# Reviewing an antibody Fv against Giardia Sentrin

A lysine on a strand of Sentrin, the SUMO-family protein of Giardia intestinalis, marks this binding site. Its positive charge sits among hydrophobic side chains, with an acidic loop nearby. Every structure and outcome here is computed rather than measured, and each effect comes from comparing predicted interfaces.

Target sequence: MDDEGDVPPIERKPEAEVKPEQAQKIMIKVSDEHENAICFKVKMTTALSKVFDAYCSKNSLQRGDVRFYFNGARVSDTATPKSLDMAENDIIEVMRNQIGGH

Starting Fv: VH: QVQLVQSGAEVKKPGASVKVSCKASGYTFTNYLMNWVRQAPGQGLEWMGWIYPEAGFTNYAQKVQGRVTMTADTSTSTAYMDLRSLRSDDTAVYYCAREAIVRGASALDVWGQGTTVTVSS VL: DIVMTQTPLSLSVTPGQPASISCKSSQSLLRRDGGRFLYWYLQKPGQPPQLLIYKVSNRFSGVPDRFSGSGSGTDFTLKISRVEAEDVGIYYCMQNDGRPITFGQGTKVEIK

Predicted starting complex, target first:
């Protein structure tokens, strides 16, 4: 008896919301010296340490074996795309720590 | 030797769909964006979008948003561009182009040979 | 979208003479970090485009040194110091600074 749809349910329309700028996602590239890249979609407020951990995991690297740079400056673990003023398709460079050579 | 080899020419009627393939070789397919760029007869180059094959991320030009789907098959190193609801002004040569980081800049460094798509009634 | 405007649209050059192509962007391509993501491509007859210049002034691998790029902000120039027969084709500027990629209309270069 209650499954008879004589009136469609009135659904509340989503309210227009002012979305915080930090909810935006951008694609960034993490690239090593061989000009290859792994791309990540991240919120502007995501700690880049999460990106670096994912990069290292994917490449079977220890976090201590690499450094990450943006615009020539080493990126701290607490940096975010917002704090670095990053934009779509920006590149983070990876430098691998090789000690000794033989 | 990096190479992009595209599927053959297509003739379509308005309202149909076309799916162009781009087979990559000589590099790690999943490490690079694949872009699609078209060129109408006697006209310039128009960017359509890109796909990141590793994760399936896409970004489409507004002009084709809603009509285009870009996909990638990592097992065959092949990118696809599917354009639906074709119109006569979609007549063009369609190129795939690899996006690589060249000394800190994202360039379209390798291009496929192009696929001619003709849309006529 | 950033509009890229090239001048001239067509250029006829005596072999061995210089050529110059202008590209103007509707918005500055100068990023806060000083980067400038302006590229030049050559499309030879019957071929796909090929990369000549990246980051305004850097020649891609294998590109002869008679090609040079310059400019800043919104105004960019490609110069060919001595045009050769193999330089015939359509030249495009392109921007890729994180906004949708856009190309200039192209400049056709011919030998007379």
């Amino acid at each position: 008896m209650d499954d008879e749809g004589d009136v469609p349910p009135i659904e509340r329309k989503p309210e227009a919301e002012v979305k915080p700028e930090q909810a935006q996602k951008i694609m960034i590239k993490v690239s090593d010296e061989h000009e290859n890249a792994i791309c990540f979609k991240v919120k502007m407020t995501t700690a880049l340490s999460k990106v670096f951990d994912a990069y290292c995991s994917k490449n079977s690297l220890q976090r201590g074996d690499v450094r990450f740079y943006f615009n020539g400056a080493r990126v701290s673990d607490t940096a975010t795309p917002k704090s670095l003023d990053m934009a779509e398709n920006d590149i983070i460079e990876v430098m691998r720590n090789q000690i000794g050579g033989h | 030797q990096v190479q992009l080899v595209q599927s053959g020419a297509e003739v379509k009627k308005p309202g149909a769909s076309v799916k162009v393939s781009c087979k990559a070789s000589g590099y790690t397919f999943t490490n690079y964006l694949m872009n699609w760029v078209r060129q109408a007869p006697g006209q310039g180059l128009e960017w359509m979008g890109w796909i990141y094959p590793e994760a399936g991320f896409t970004n489409y030009a507004q002009k084709v948003q809603g009509r285009v789907t870009m996909t990638a098959d990592t097992s065959t190193s092949t990118a696809y561009m599917d354009l639906r609801s074709l119109r006569s002004d979609d007549t063009a040569v369609y190129y795939c182009a690899r996006e690589a980081i060249v000394r800190g800049a994202s360039a379209l460094d390798v291009w496929g040979q192009g696929t001619t798509v003709t849309v006529s009634s | 979208d950033i509009v890229m405007t090239q001048t001239p649209l067509s250029l006829s050059v005596t072999p061995g003479q210089p050529a110059s192509i202008s590209c103007k962007s509707s918005q500055s391509l100068l990023r806060r970090d000083g980067g400038r993501f302006l590229y030049w491509y050559l499309q030879k007859p019957g071929q796909p485009p090929q990369l000549l210049i990246y980051k305004v002034s850097n020649r891609f691998s294998g590109v002869p040194d008679r090609f040079s790029g310059s400019g800043s902000g919104t105004d960019f120039t490609l110069k060919i110091s001595r045009v050769e027969a193999e330089d015939v084709g359509i030249y495009y500027c392109m921007q890729n600074d994180g906004r949708p990629i856009t190309f200039g209309q192209g400049t056709k270069v011919e030998i007379k």

Numbering runs sequentially along each chain, without an antibody scheme. In the starting model, target K29 is surrounded by heavy-chain L33, E99, I101 and S106. Heavy-chain W50 covers target M27, heavy-chain Y52 and F57 lie along target residues I38 to K41, and heavy-chain E54 pairs with target K58. Light-chain R31 pairs with target D90. Each design is compared with the parent sequence, meaning the best one so far.

## Design 1

Together, heavy-chain Y32F, Y52L, F57L and R103G greatly decrease predicted affinity. In the parent sequence, heavy-chain Y52 rests on target I38 and C39 and hydrogen-bonds to the C39 backbone, while heavy-chain F57 covers target F40 and K41. The other replaced residues only graze the target. The variant has no reliable pose, plausibly because leucines supply neither the flat rings nor the hydroxyl.

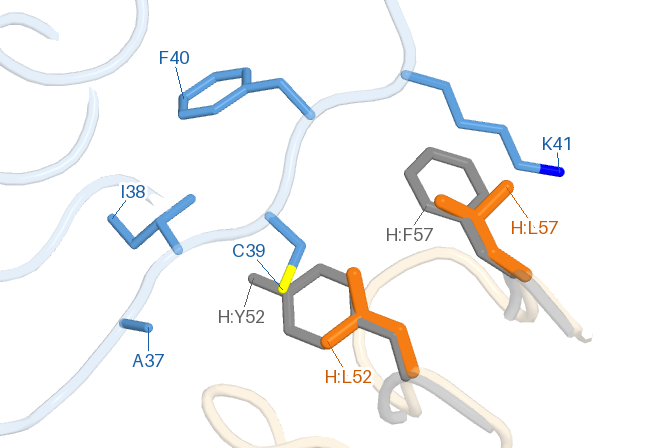
Heavy-chain F57L and Y52L are overlaid on the parent pose near target I38 to K41, with old side chains gray, new ones orange and target residues blue. Throughout, dashed lines are the polar contacts of just the one model drawn; the description keeps to bonds found in a majority of the models.

## Design 2

After heavy-chain N31L and Y52I with light-chain R31K and R32N, the binder is predicted to hold the target far more loosely than the parent sequence does. The model cannot place it with confidence. Isoleucine cannot reproduce the tyrosine's hydrogen bond to target C39, and lysine may be a poor substitute for the arginine paired with target D90. The other two positions make only faint contact beforehand, although no replacement is tested alone.

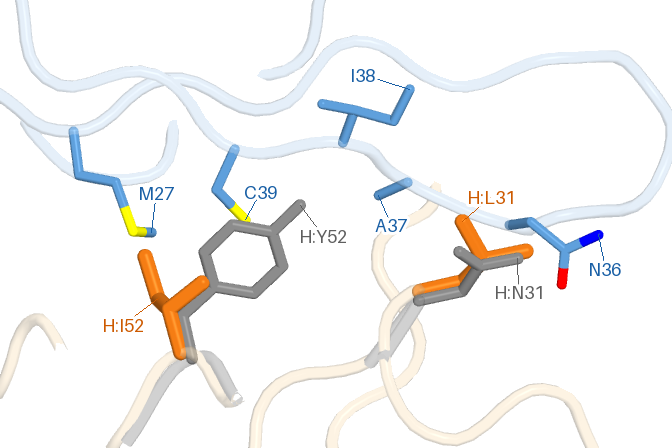
Heavy-chain Y52I and N31L are overlaid on the parent pose beside target M27 and N36 to C39.

## Design 3

With heavy-chain F57W and E99L, the predicted interaction suffers. The tryptophan keeps target F40 and K41 and also reaches P14, M27 and C39. The leucine, however, barely meets target K29, where glutamate forms a salt bridge. Leaving that lysine without its countercharge probably costs more than the larger ring returns.

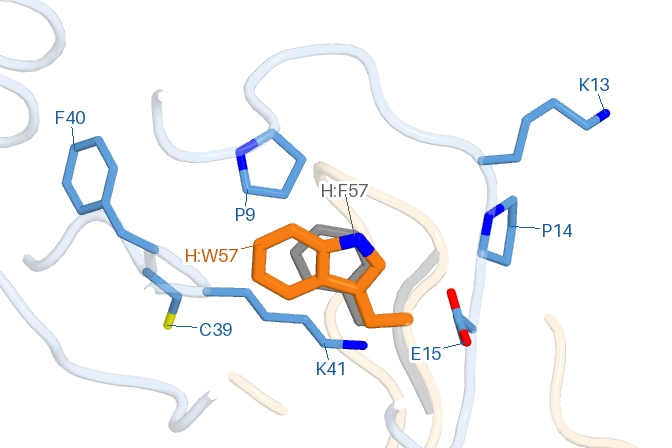
Heavy-chain F57W appears near target P14 and C39 to K41, with the old binder laid onto the new pose.

## Design 4

With heavy-chain N31I and F57W, affinity is expected to increase. The indole spans target M27, C39, F40 and K41, extending the phenylalanine's coverage, and this time heavy-chain E99 is intact. The isoleucine only brushes target A37. Elsewhere, heavy-chain I101 gains packing against target E35, and the backbone of heavy-chain R103 hydrogen-bonds to the same residue.

Broader aromatic packing is an appealing explanation, but the isoleucine may contribute indirectly. Both replacements enter the parent sequence.

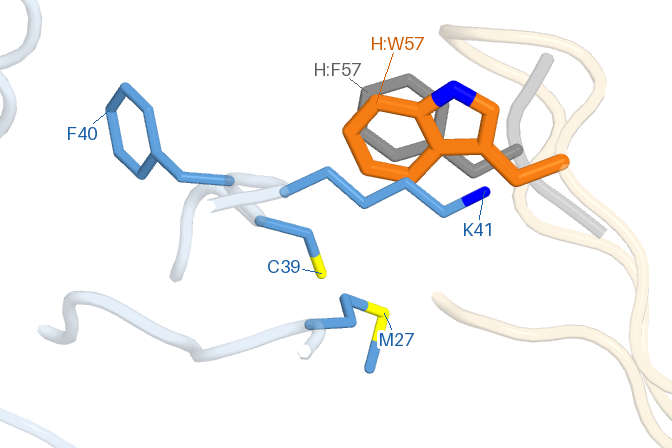
Heavy-chain F57W is shown with target M27, C39, F40 and K41.

## Design 5

Heavy-chain S106N with light-chain D33N, G35I and P100S appears favorable to binding in the prediction. Heavy-chain N106 keeps the serine's hydrogen bond to target K29 and adds one to the backbone of target N89. Heavy-chain E99 also gains a hydrogen bond to target N89. The longer amide, both donor and acceptor, seems suited to bridging the strand and loop.

None of the new light-chain residues makes steady contact in this model, though removing an aspartate near an acidic surface could help. All four replacements are carried forward.

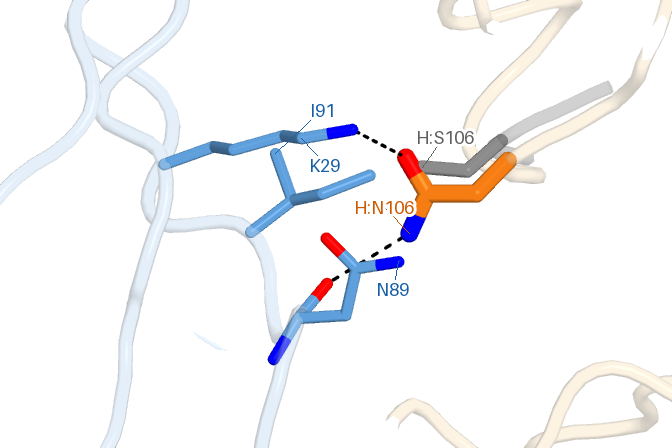
Heavy-chain S106N is shown with target K29, N89 and I91.

## Design 6

Heavy-chain L33Y with light-chain R32P is predicted to be strongly unfavorable for binding. In the parent sequence, the leucine fits against target M27 and K29. The arginine now lies along target D85 to A87, bonds to the D85 backbone and forms salt bridges with D85 and D90. No dependable pose emerges for the variant. Tyrosine may crowd the center of the site, while proline removes the charge and restricts the loop.

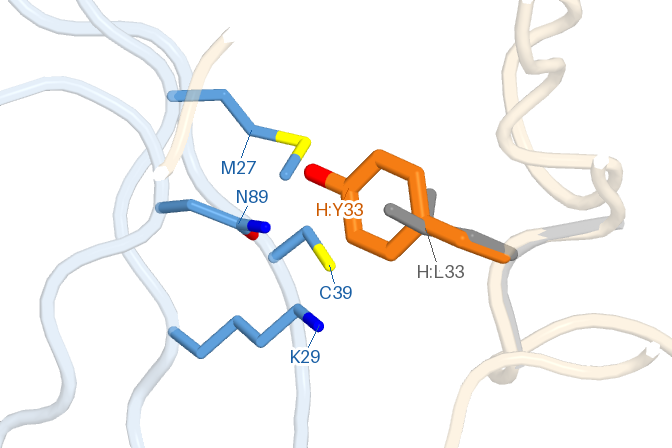
Heavy-chain L33Y is overlaid on the parent pose among target M27, K29, C39 and N89.

## Design 7

Within the binder, heavy-chain R103A and light-chain R31W decrease computed affinity. The alanine preserves the hydrogen bond to target E35, which uses the binder's backbone. The light-chain position trades a glancing contact with target A87 for one with D85. These contacts do not explain the decline, but losing positive charge near acidic target residues might.

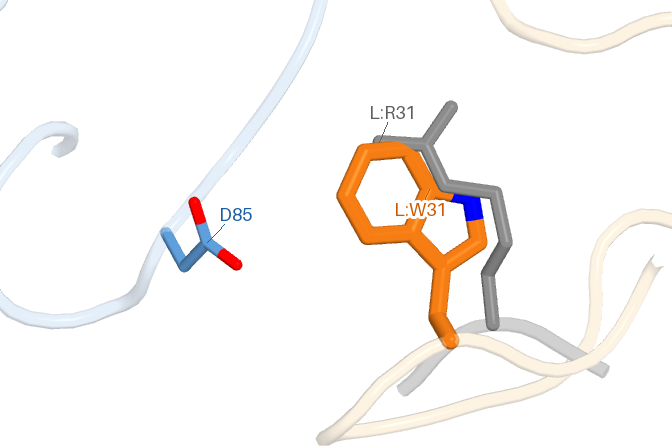
Light-chain R31W appears beside target D85, with the old binder laid onto the new pose.

## Design 8

After heavy-chain I31H, W57Q and I101Y with light-chain I35N, the modelled hold on the target is much looser. The variant's placement is uncertain, so only the parent contacts offer clues. Glutamine gives up the indole's broad cover of target M27 and C39 to K41. Tyrosine may be too bulky where heavy-chain I101 nestles among target K29, E35 and I91. The other two positions have little or no contact to lose.

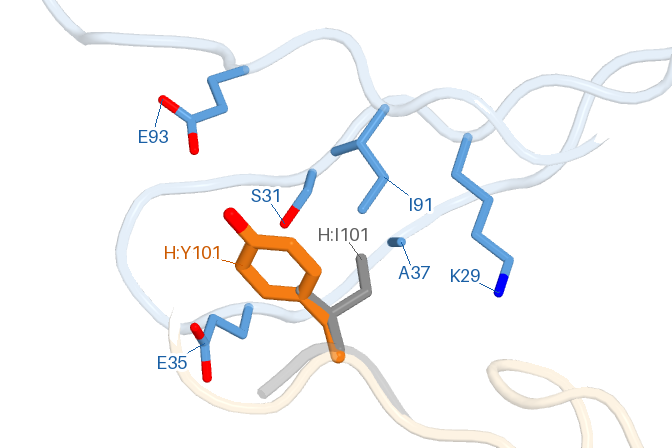
Heavy-chain I101Y is overlaid on the parent pose near target K29, E35, I91 and E93.

## Design 9

With heavy-chain W57Y and V102H, the predicted interaction suffers badly, and no trustworthy pose remains. Tyrosine offers less surface than tryptophan to target M27 and C39 to K41. The valine only skims target E35, but histidine could disturb the heavy-chain CDR3 loop around it. Either replacement may be responsible.

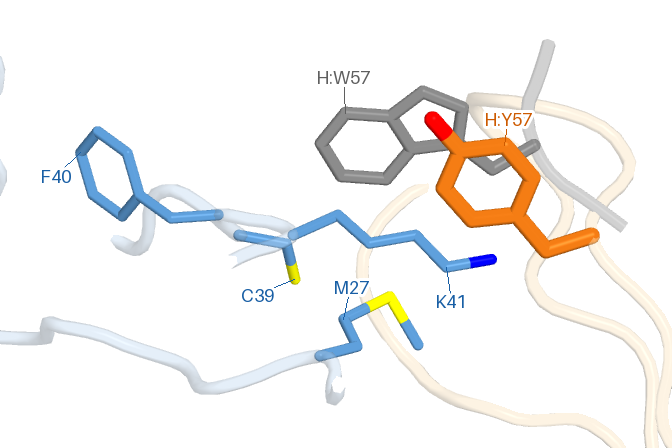
Heavy-chain W57Y is shown with target M27, C39, F40 and K41.

## Design 10

With heavy-chain L33V, W57Y and N106S plus light-chain R31Y, affinity is expected to fall sharply. Valine loses the leucine's packing on target M27 and K29. Heavy-chain Y57 keeps target M27 and K41 and bonds to the K41 backbone, but leaves C39 and F40. Serine retains the bond to target K29, while heavy-chain positions 106 and 99 both lose target N89.

Light-chain Y31 gains packing and a hydrogen bond at target D90. These new contacts apparently cannot offset a looser center.

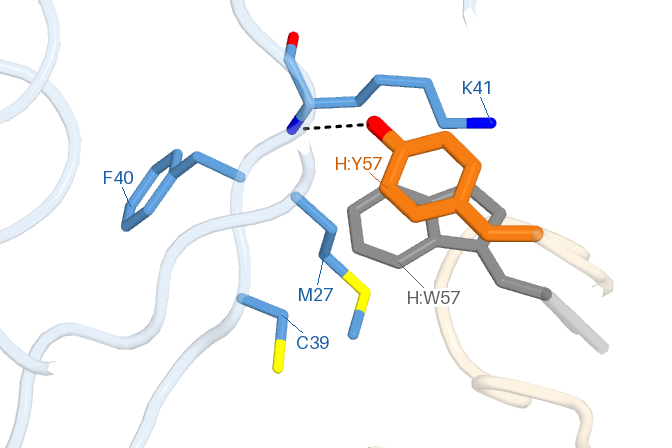
Heavy-chain W57Y appears alongside target M27 and C39 to K41.

## Design 11

Heavy-chain Y52F with light-chain G98L, placed in the parent sequence, appears highly unfavorable to predicted binding. The complex has no well-defined pose. Phenylalanine keeps the ring but lacks the hydroxyl for bonding to the target C39 backbone, which suggests that this bond matters. However, the glycine lies close to target E88 and N89, where leucine might clash or distort the loop.

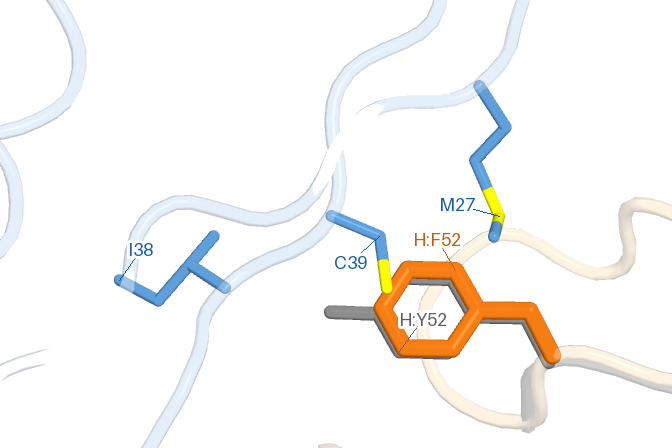
Heavy-chain Y52F is overlaid on the parent pose beside target M27, I38 and C39.

## Design 12

Heavy-chain G104L with light-chain N96D is predicted to be favorable for binding. Where glycine only skirts target E35 and I91, leucine lies against target E93. Even a charged residue offers methylene groups for packing, which may account for the gain. Light-chain position 96 stays in marginal contact with target N89, so its contribution is unclear. Both replacements join the parent sequence.

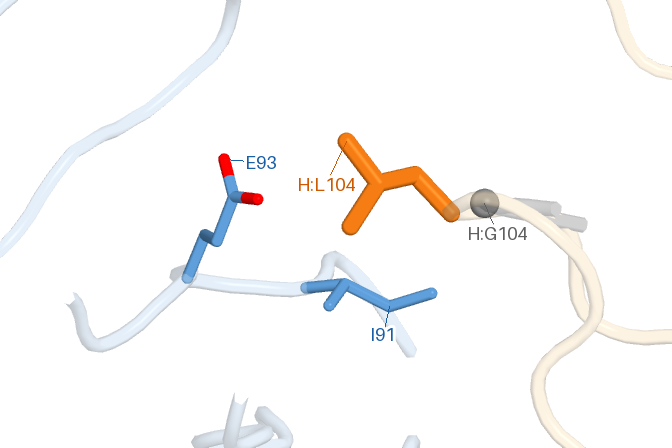
Heavy-chain G104L is shown with target I91 and E93.

## Design 13

Heavy-chain Y32D, Y52R, W57L and R103E greatly decrease predicted affinity and leave the pose unresolved. They remove both the tyrosine bonded to target C39 and the indole covering that strand. Glutamate could in principle keep the backbone bond to target E35, but it brings like charges together. Heavy-chain Y32 hardly meets target N36, so the other aromatic losses are likelier causes.

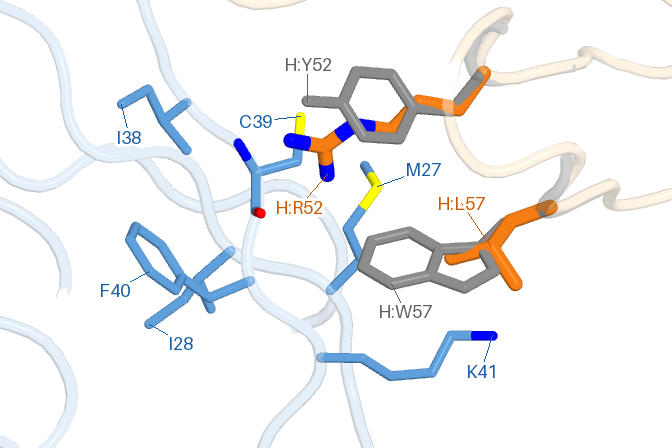
Heavy-chain W57L and Y52R are overlaid on the parent pose near target M27 and I38 to K41.

## Design 14

After heavy-chain L33Y and light-chain R32W, the binder is expected to hold on far more loosely, and the model finds no convincing placement. The parent leucine contacts target M27, and the arginine forms a salt bridge with target D85 that tryptophan cannot make. Design 6 changes the same two positions, so crowding and charge loss remain inseparable explanations.

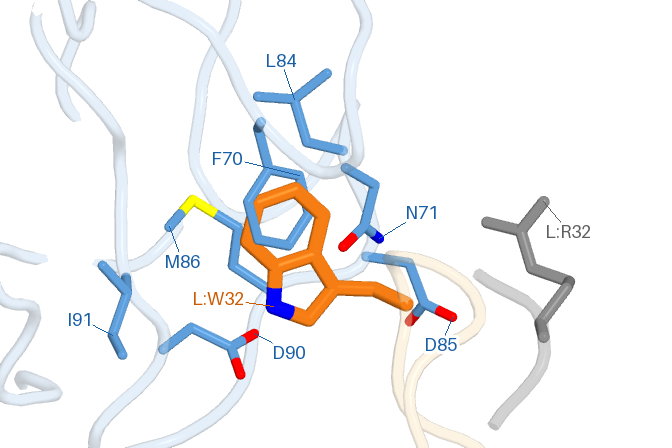
Light-chain R32W is overlaid on the parent pose near target F70, N71, D85 and D90.

## Design 15

With heavy-chain L104K and N106D plus light-chain R31Y and N33H, the computed interaction suffers greatly. This is despite new salt bridges from heavy-chain K104 to target E93 and from heavy-chain D106 to target K29, and renewed packing of heavy-chain L33 on that lysine.

The aspartate loses the asparagine's bond to the target N89 backbone and its contact with I91. The tyrosine forfeits the salt bridge to target D90 present in this parent, and the histidine rests on target D85 instead of N71. The added charge pairs apparently do not repay these losses.

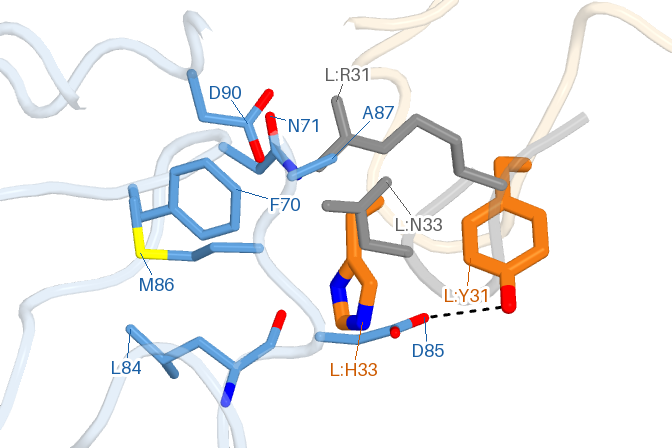
Light-chain N33H and R31Y are shown near target N71, D85 and D90.

## Design 16

With heavy-chain I31N and light-chain N33D, R36K and V56A, affinity is expected to decrease. Light-chain D33 still touches and hydrogen-bonds to target N71, and the other light-chain positions make no stable contact before or after. Heavy-chain N31 remains peripheral, yet heavy-chain I101 and R103 lose their contacts with target E35.

Those same contacts appear alongside heavy-chain N31I in design 4. The isoleucine may therefore help position heavy-chain CDR3, though neither design isolates it.

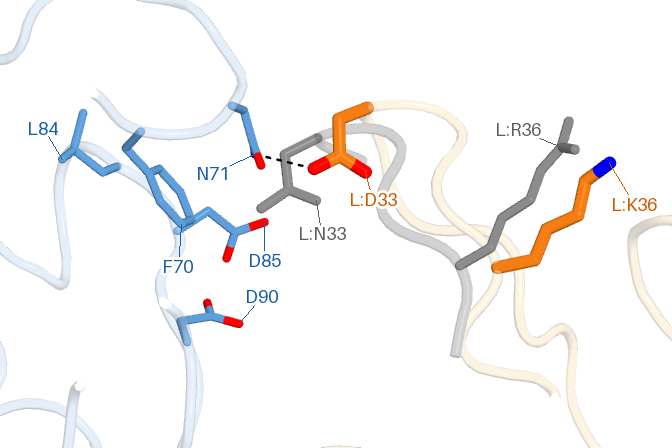
Light-chain N33D and R36K are shown near target F70, N71, D85 and D90.

## Design 17

Heavy-chain W57R and N106R with light-chain R32P and I101R appear strongly unfavorable to modelled binding. No credible pose results. The indole over target M27 and C39 to K41 is gone, as is the salt bridge to target D85. Heavy-chain R106 would put a bulky positive group beside target K29. Light-chain I101 has no lasting target contact, so any effect there is probably indirect.

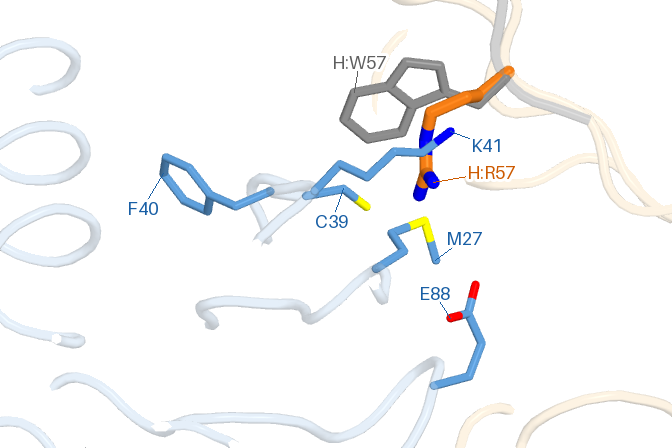
Heavy-chain W57R is overlaid on the parent pose near target M27, C39 to K41 and E88.

## The resulting Fv and the target's preferences

Design 12 is the best overall, with predicted binding far better than that of the starting Fv. It carries heavy-chain N31I, F57W, G104L and S106N, and light-chain D33N, G35I, N96D and P100S.

Final sequence: VH: QVQLVQSGAEVKKPGASVKVSCKASGYTFTIYLMNWVRQAPGQGLEWMGWIYPEAGWTNYAQKVQGRVTMTADTSTSTAYMDLRSLRSDDTAVYYCAREAIVRLANALDVWGQGTTVTVSS VL: DIVMTQTPLSLSVTPGQPASISCKSSQSLLRRNGIRFLYWYLQKPGQPPQLLIYKVSNRFSGVPDRFSGSGSGTDFTLKISRVEAEDVGIYYCMQDDGRSITFGQGTKVEIK

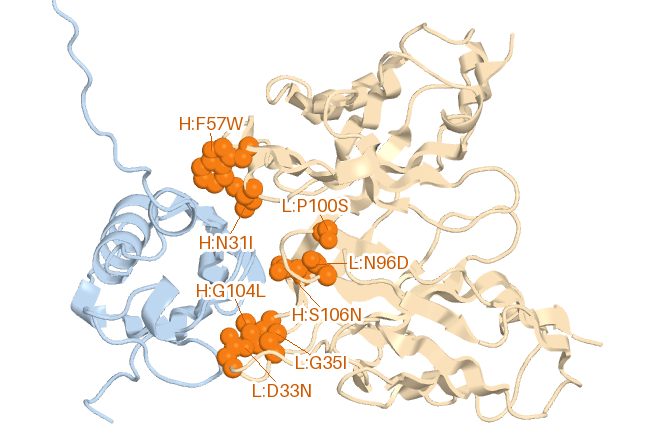
The whole final complex shows the target in pale blue and the binder in pale orange, with side chains that differ from the start as orange spheres.

The predictions favor a close-fitting set of partners around target K29. Heavy-chain E99 supplies the countercharge, heavy-chain N106 bridges to target N89 through its amide, and heavy-chain I101 provides compact hydrophobic packing. Nearby, they favor heavy-chain L104 against target E93 and, more tentatively, heavy-chain I31 as indirect support.

Across target M27 and C39 to K41, they favor heavy-chain L33 and W50, the ring and hydroxyl of heavy-chain Y52, and a broad indole at heavy-chain position 57. Heavy-chain E54 pairs with target K58, although neither it nor heavy-chain W50 is varied. At the acidic loop, light-chain R31 and R32 meet target D90 and D85. In the final model, light-chain N33 and I35 also settle against the loop holding target F70 and N71.

Because every design combines replacements, the cautions are inferences. The predictions argue against shrinking the heavy-chain CDR2 aromatics, crowding heavy-chain positions 33 and 101, removing the light-chain arginines that face the acidic loop, and trading fitted hydrogen bonds for extra salt bridges.